A tryptophan lay on the sheet of this target, a phycobiliprotein lyase from Anthocerotibacteraceae, with an arginine on one side and a stretch of hydrophobic side chains on the other. A 66-residue minibinder with three helices was modeled across that surface. All structures and outcomes here were computed, and none came from a binding measurement.

Target sequence: MQDPKPFLEANVGRWLCQRSSYYLELGKDQGGKLEMTVQWLEPTDPIAQQLALDPTQTLGGLTLSWKGTLALETRPYLGTSTFLLAHPQTGAGLLYALHGQTTLQGHYRLEGEALTLILNQGEFASEERIWFGGPNLRLRALTVKRGGGWSMVSFFSEIRAQPPADN

Starting binder: MDFKSFAKYFKSLSEEKQEEKMKELVEGVYKDSKKLLEKLPDKEPEKIPDIFYYLFHKYLKGILKK

Computed backbone of the complex, before any changes:
């Protein structure tokens, strides 16, 4: 696969997500349930202008927002993320990301039926693999390193939901 | 055979072995999820989240037996 755009567009929508996280430093696990909203990001969007030195060299990306709860925690788990992908060379290319207010850079690769997103900044590193079990089932594996050591591995199982009603 | 035991074992490995084991874990879960989904149509979506719990612990058990 040379063009990642059809794969990226398949992510667009609202997803009901179950998260299973395994914290290696603590030897503990934690489940969670989230609602994920994924939208297409045009290269002309102001967010893309902030992330890439030359957004005209990008194919676009995704904006994500989530809300949910994690086991044994009472506070809502909330967040946003933005990914912007440069045009590919042989199914791979530069990746720009915004997590909250933190910008990160890395690369992506599309290998067969899975997209891998790799980010690095300082001692933080993450690798996320995304694949589909069908058009309504999205699966993700996320690994995170902090301080030079492995911090966490998480798995997400996501079922496509109908858009919420306007009223 | 729990995640706490795996975490202790994992931390005892060299950096190179940690990288190798993490890649094996994620790749194994990825490949086995695809096999399971070929056998399980999208009829029971509430059971799909448990697939990762099952697969992850299967891999932990296999690693620790060695």
């Amino acid at each position: 696969m040379q063009d990642p755009k059809p794969f990226l567009e398949a992510n667009v929508g609202r997803w009901l997500c179950q998260r299973s996280s395994y914290y290696l430093e603590l030897g503990k696990d934690q489940g969670g349930k989230l609602e994920m909203t994924v939208q297409w990001l045009e290269p002309t969007d102001p967010i893309a202008q902030q992330l890439a030195l030359d957004p005209t060299q990008t194919l676009g990306g995704l904006t994500l927002s989530w809300k949910g709860t994690l086991a044994l925690e009472t506070r809502p788990y909330l967040g946003t993320s933005t990914f912007l992908l440069a045009h590919p060379q042989t199914g791979a290319g530069l990746l720009y990301a915004l997590h909250g207010q933190t910008t990160l850079q890395g690369h992506y690769r599309l290998e067969g039926e899975a997209l891998t997103l790799i980010l690095n900044q300082g001692e933080f590193a993450s690798e996320e693999r995304i694949w589909f079990g069908g058009p309504n089932l999205r699966l993700r594996a996320l690994t995170v390193k902090r301080g030079g050591g492995w911090s966490m591995v998480s798995f997400f199982s996501e079922i496509r939901a109908q858009p919420p009603a306007d009223n | 055979m729990d995640f706490k035991s795996f975490a202790k074992y994992f931390k005892s490995l060299s950096e190179e072995k940690q990288e190798e084991k993490m890649k094996e874990l994620v790749e194994g879960v990825y490949k086995d999820s695809k096999k399971l989904l070929e056998k399980l149509p999208d009829k029971e979506p509430e059971k799909i989240p448990d697939i990762f719990y099952y697969l992850f612990h299967k891999y932990l058990k296999g690693i620790l037996k060695k």

At the start, the binder's first helix lay against target residues Y22 to K28. The second ran from the target's W150 and K145 across to R129 and that tryptophan, W131. The third rested on the strand carrying the target's F155 and S157. Each trial made substitutions in the best design so far, called the parent.

## Trial 1: K4H

The K4H form of the binder was predicted to grip the target about as tightly as the starting design. K4, on the first helix, only grazed the target's G27, and histidine did the same. Binder H57 lost its contact with target Y22, at no evident cost. The parent stayed unchanged.

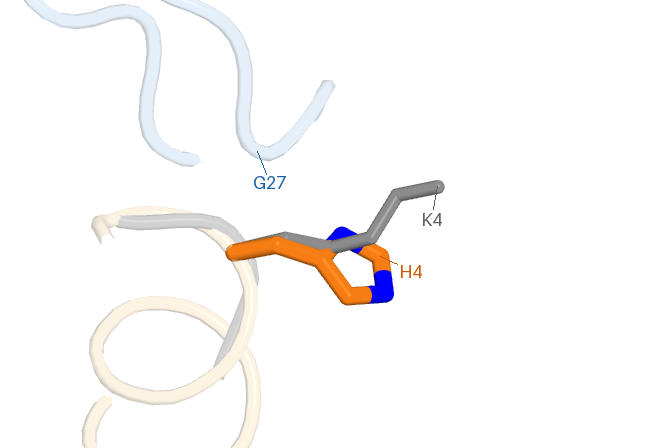
K4H beside target G27, with the old side chain in gray, the new one in orange and the target in blue. In every panel, a dashed line is a polar contact in that particular model; the text goes by what most predictions agree on, which may be fewer bonds.

## Trial 2: E27D+F56Y

According to the prediction, the E27D+F56Y variant bound no differently from the parent. On the second helix, the shorter aspartate preserved the salt bridge that E27 had made with target R129. On the third, tyrosine kept the contacts of F56 with target Y22 and F155 but lost V153. Both substitutions retained most of the original chemistry, which may explain the tie. Neither was kept.

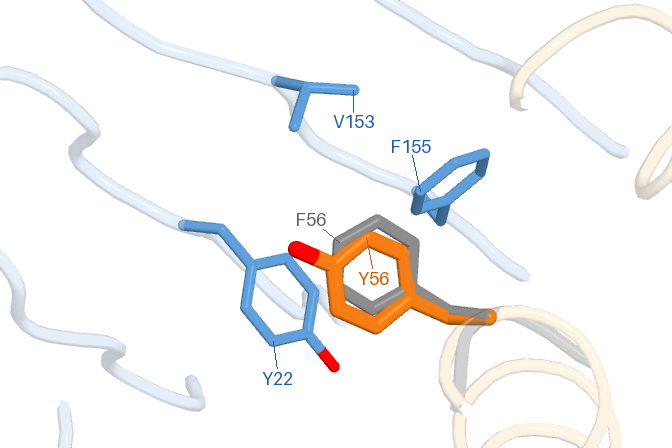
F56Y with target Y22, V153 and F155.

## Trial 3: K4E+A7S

In the structural model, K4E+A7S left binding essentially unaffected. Glutamate at position 4 brushed the target's G27 just as lysine had. A7 had only skimmed target L24 and G27, whereas the serine hydroxyl formed a hydrogen bond to the backbone of L24. Farther away, binder L37 came off target L137. The new bond brought no net gain, and the pair was dropped.

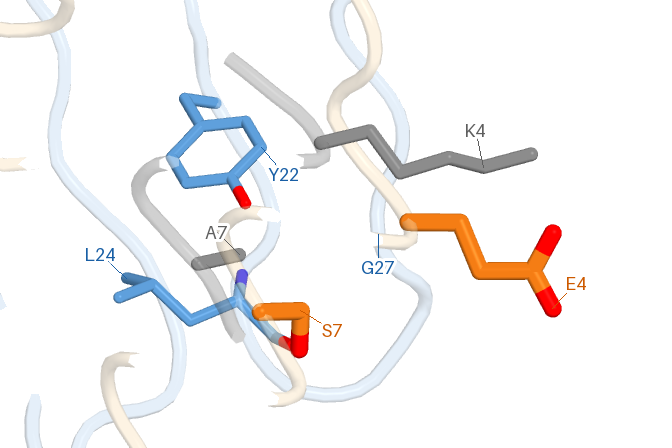
A7S and K4E near target Y22, L24 and G27.

## Trial 4: A7L

When A7L was modeled, the complex was about as stable as before. Leucine reached far enough to nestle against the target's L24, and binder I48 gained a contact with target S157. However, the binder's F3, F6 and K11 lost contacts with target Y23, L24 and the E25 backbone, respectively. The larger side chain apparently traded one set of interactions for another, and the parent stood.

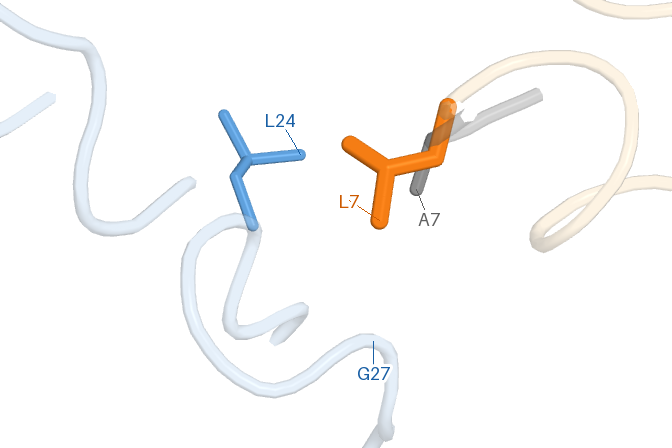
A7L with target L24 and G27.

## Trial 5: F3P

F3P seemed to leave the predicted affinity intact. F3 had spread over the target's Y22, Y23, L24, G27 and K28. The compact proline gave up Y23 and L24, but the binder backbone at positions 3 and 7 now hydrogen bonded to Y22. That target tyrosine also gained binder F6 as a neighbor while losing F56 and H57. A large ring at position 3 thus looked dispensable, though proline was not adopted.

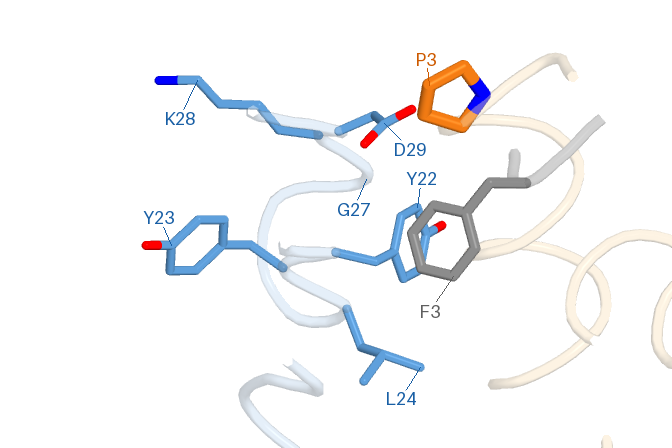
F3P against target residues Y22 to L24 and G27 to D29.

## Trial 6: F3N+K34V

The F3N+K34V binder was expected to hold the target as tightly as the parent did. Asparagine touched only the target's Y22, which again took hydrogen bonds from the binder backbone and exchanged binder F56 and H57 for F6. On the second helix, valine removed the salt bridge between K34 and target E113 and found no lasting partner. That bridge was probably not essential. The parent was retained.

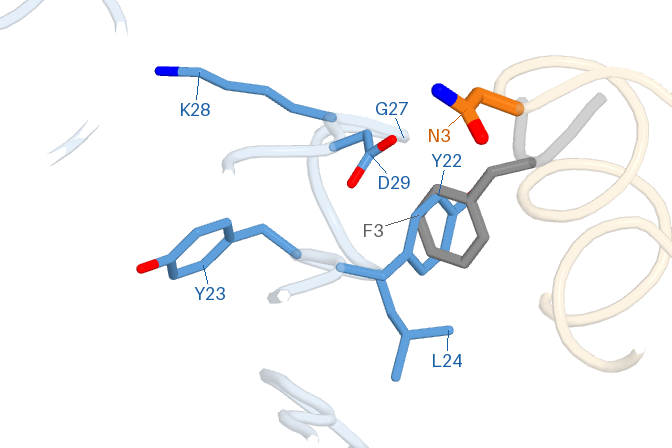
F3N against target residues Y22 to L24 and G27 to D29.

## Trial 7: F10M+I48Y

The prediction put F10M+I48Y level with the parent. Methionine kept the contact of F10 with target L24 but not with W150. On the third helix, I48 had rested on target L137, while tyrosine made no stable contact. Binder V26 picked up target R129 and A141, and binder V29 gained W131 as F52 lost it. Gains and losses may have canceled, and neither substitution went forward.

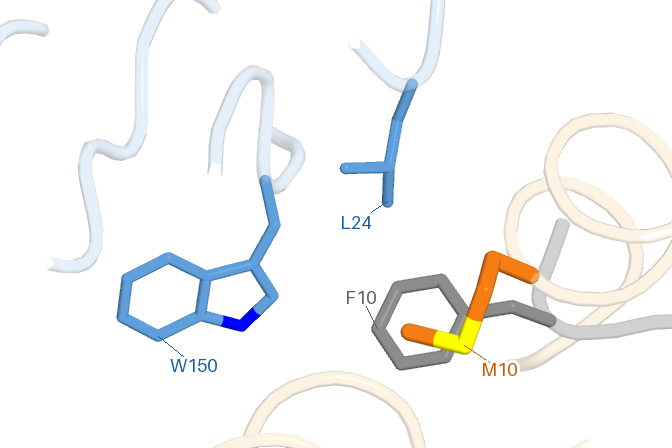
F10M with target L24 and W150.

## Trial 8: Y30R+F56H

According to the structural model, Y30R+F56H made little difference to binding. Y30 had lain against the target's A114, R129 and W131. Arginine kept the latter two but brought its positive charge close to that of R129. Histidine at position 56 hydrogen bonded to target Y22 and stayed on F155, while binder L25 took up the V153 contact it had lost. These gains may have offset the repulsion. The parent did not change.

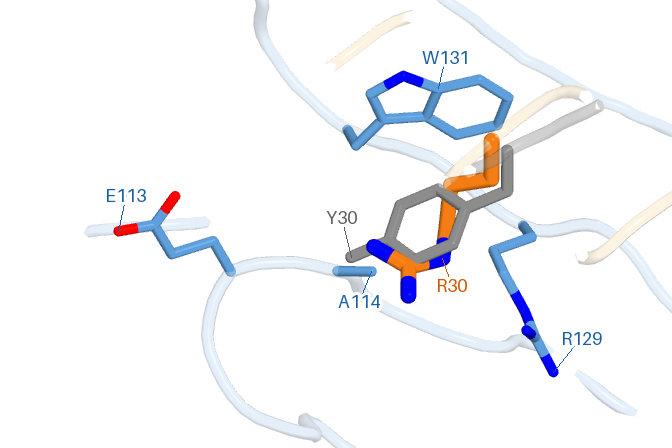
Y30R among target E113, A114, R129 and W131.

## Trial 9: K4Q+K11R

Modeling K4Q+K11R left the stability of the complex roughly where it was. Glutamine settled more fully against the target's G27 than K4 had. Arginine gave up the hydrogen bond from K11 to the backbone of target E25 and only brushed L24 and E25. Binder A7 and I48 gained contacts with target L24 and S157, respectively. The lysine's bond appeared replaceable, but with no improvement the pair was set aside.

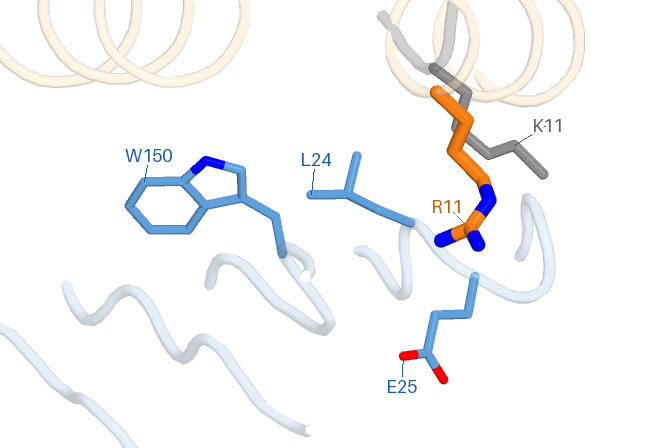
K11R near target L24, E25 and W150.

## Trial 10: Y53F

Y53F enhanced the predicted affinity. Y53, on the third helix, had scarcely reached the target's Y22. Phenylalanine instead lay against two target strands, touching Q18, R19 and S20 on one and F155, F156 and S157 on the other. Losing the hydroxyl plausibly let the ring settle there without burying a polar group. The first helix's contacts shifted too: F3 left target Y23 and L24, gaining D29 and a backbone hydrogen bond to Y22. Y53F became the parent.

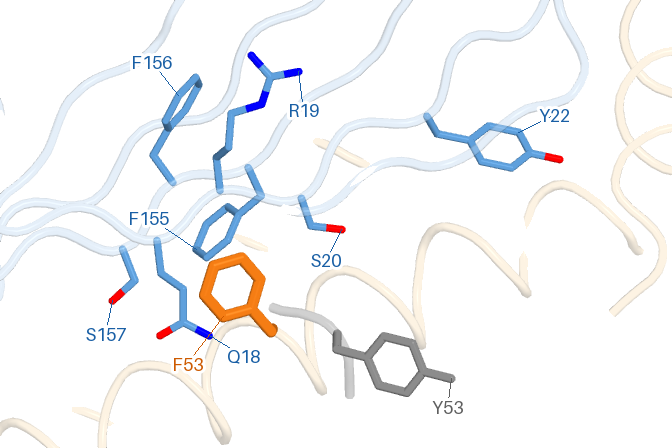
Y53F with target Q18 to S20, Y22 and F155 to S157.

## Trial 11: E19W+L37S

The E19W+L37S form was predicted to grip the target less tightly than the parent. E19, on the second helix, had formed a salt bridge with target K145 and leaned on W150. Tryptophan touched A125 and K145 instead, and binder F10 also lost W150. Serine at position 37 stayed against target G133, as leucine had in this parent. Disruption around W150 or the smaller hydrophobic surface at 37 could have been responsible. Both substitutions were discarded.

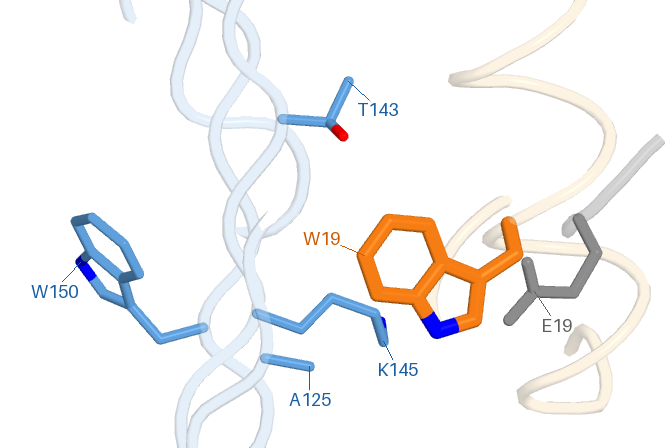
E19W with target A125, T143, K145 and W150.

## Trial 12: E19D

According to the prediction, E19D bound worse than the parent. Aspartate kept the salt bridge to target K145 and hydrogen bonded to W150, where glutamate had packed against it. Binder F3 lost its backbone bond to target Y22 and returned to Y23 and L24, while binder M22 swapped target L24 for T143. The contacts gave no clear explanation, but a salt bridge at 19 was evidently not enough. E19D was not kept.

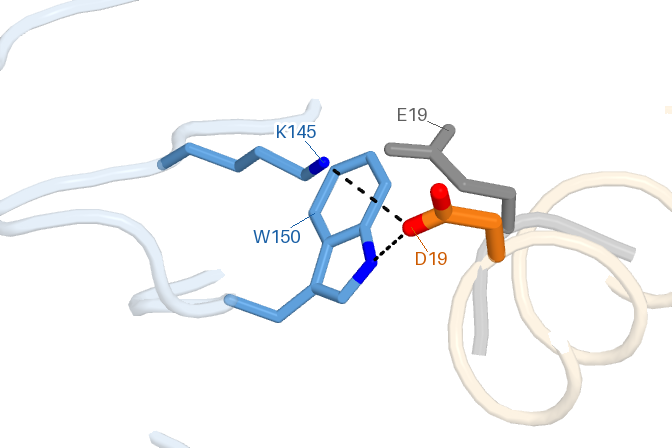
E19D with target K145 and W150.

## Trial 13: Y30F+F52I

In the structural model, Y30F+F52I decreased binding. Phenylalanine at position 30 kept the tyrosine's contacts with target A114, R129 and W131. On the third helix, isoleucine held on to target L139 and F155 but lost L137, which F52 had reached. Binder F3 and M22 shifted as in the previous trial. Poorer coverage of the hydrophobic patch was a plausible cause, although the missing hydroxyl at 30 could not be ruled out. The parent remained Y53F.

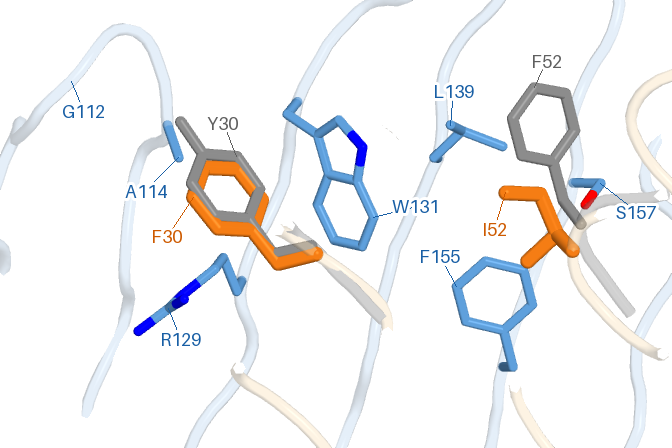
Y30F and F52I with target G112, A114, R129, W131, L139, F155 and S157.

## Trial 14: F3L+E19K

When F3L+E19K was modeled, the complex was stabilized. Leucine lost the backbone hydrogen bond to target Y22 but covered Y22, G27 and D29 and added K28. Lysine at 19 gave up the salt bridge with target K145 while staying against W150. Binder E15 now contacted K145, and binder M22 gained target T143 and V153, although F10 lost W150. Better packing may have outweighed the lost polar interactions, but neither substitution was tested alone. Both joined Y53F in the new parent.

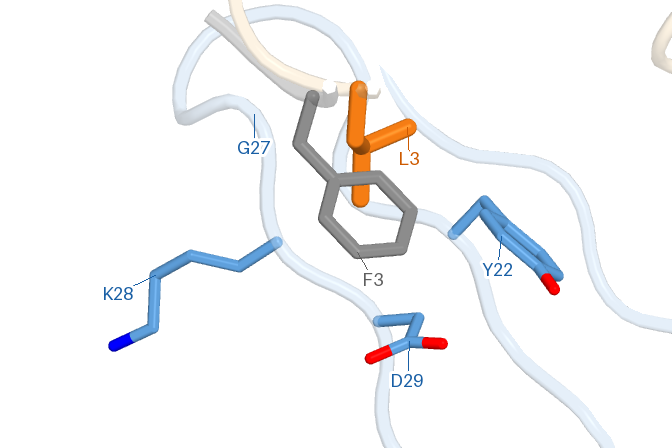
F3L with target Y22, G27, K28 and D29.

## Trial 15: K19M+F53H

K19M+F53H appeared to diminish the computed affinity. Methionine rested on the target's W150 as lysine had. Histidine occupied much the same site as F53 and added hydrogen bonds to target S20, S157 and the backbone of Q18. Those bonds may not have repaid the cost of stripping water from a polar ring, or the lost charge at 19 may have mattered. The parent was kept.

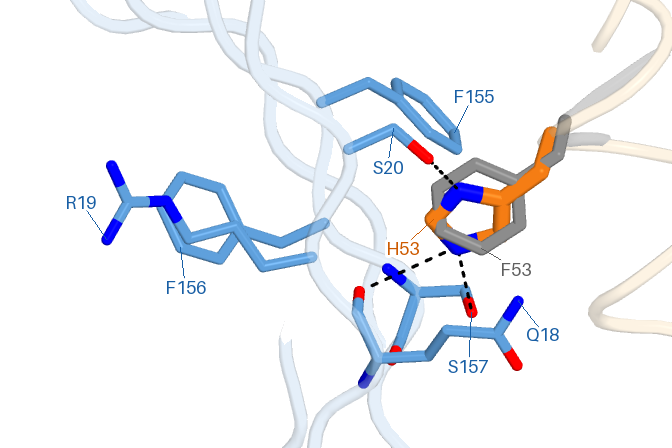
F53H with target Q18 to S20 and F155 to S157.

## Trial 16: P45V+F53Y

The P45V+F53Y form was predicted to grip the target more tightly than the parent. At position 45 on the third helix, valine sat against target I159, as proline had. The restored tyrosine at 53 withdrew from target Q18, S20, F155 and S157 and only skimmed Y22 and D29.

The contacts did not explain this gain, especially since the opposite change at 53 had helped earlier. Valine may have suited I159 or the local backbone better, or the preference at 53 may have depended on the other substitutions. This variant became the parent.

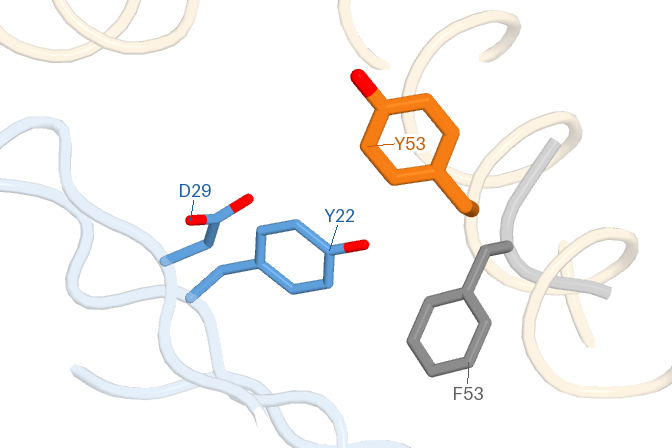
F53Y near target Y22 and D29, with the old binder laid onto the new pose.

## Trial 17: K4E

The K4E variant was predicted to bind no differently from the parent. Like lysine, glutamate made only glancing contact with the target's G27. This matched the other trials at position 4, suggesting that the target was largely indifferent to charge there. The substitution was not kept.

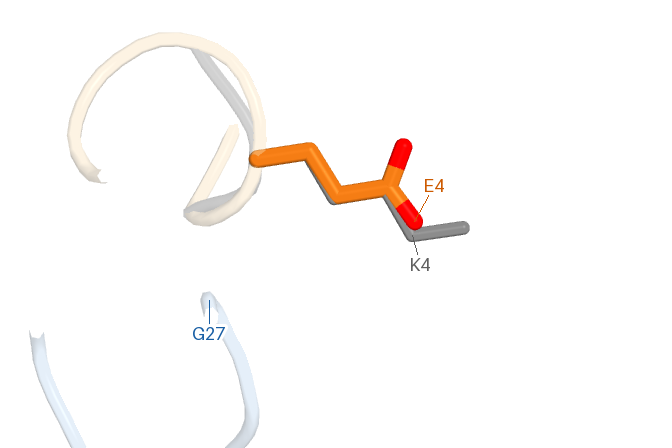
K4E beside target G27.

## What the target wanted

The best design came from trial 16 and differed from the start by F3L+E19K+P45V, with position 53 back at tyrosine. It was predicted to bind far better than the starting design, and its interface was modeled with confidence.

Final binder: MDLKSFAKYFKSLSEEKQKEKMKELVEGVYKDSKKLLEKLPDKEVEKIPDIFYYLFHKYLKGILKK

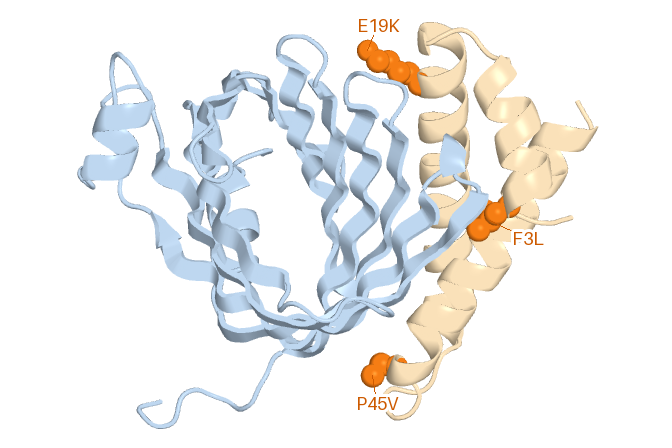
The final complex, with the target in pale blue, the binder in pale orange and the side chains that differ from the start as orange spheres.

The predictions favored broad hydrophobic coverage of the target's sheet. Binder F52 lay on target W131, L139 and F155, and binder F56 on Y22, V153 and F155. The binder's V29, V45, I48 and P49 extended that surface, and M22 filled the space among target L24, T143, K145, S151 and V153. Near target R129, the design kept an aromatic at 30 and an acid at 27.

On the first helix, L3, F6 and F10 covered the target's Y22 to D29 stretch, though position 3 tolerated quite different side chains and position 4 mattered little. Lysine at 19 and valine at 45 belonged to the favored combination, but each arrived with a partner substitution. Position 53 did well with phenylalanine or tyrosine, depending on context.

The predictions argued against aspartate at 19 and, less certainly because they came in pairs, against tryptophan or methionine at 19, serine at 37, phenylalanine at 30, isoleucine at 52 and histidine at 53. Extra hydrogen bonds were no reliable route to better predicted binding. The models favored keeping the sheet well covered with nonpolar side chains, even when a salt bridge at its edge was lost.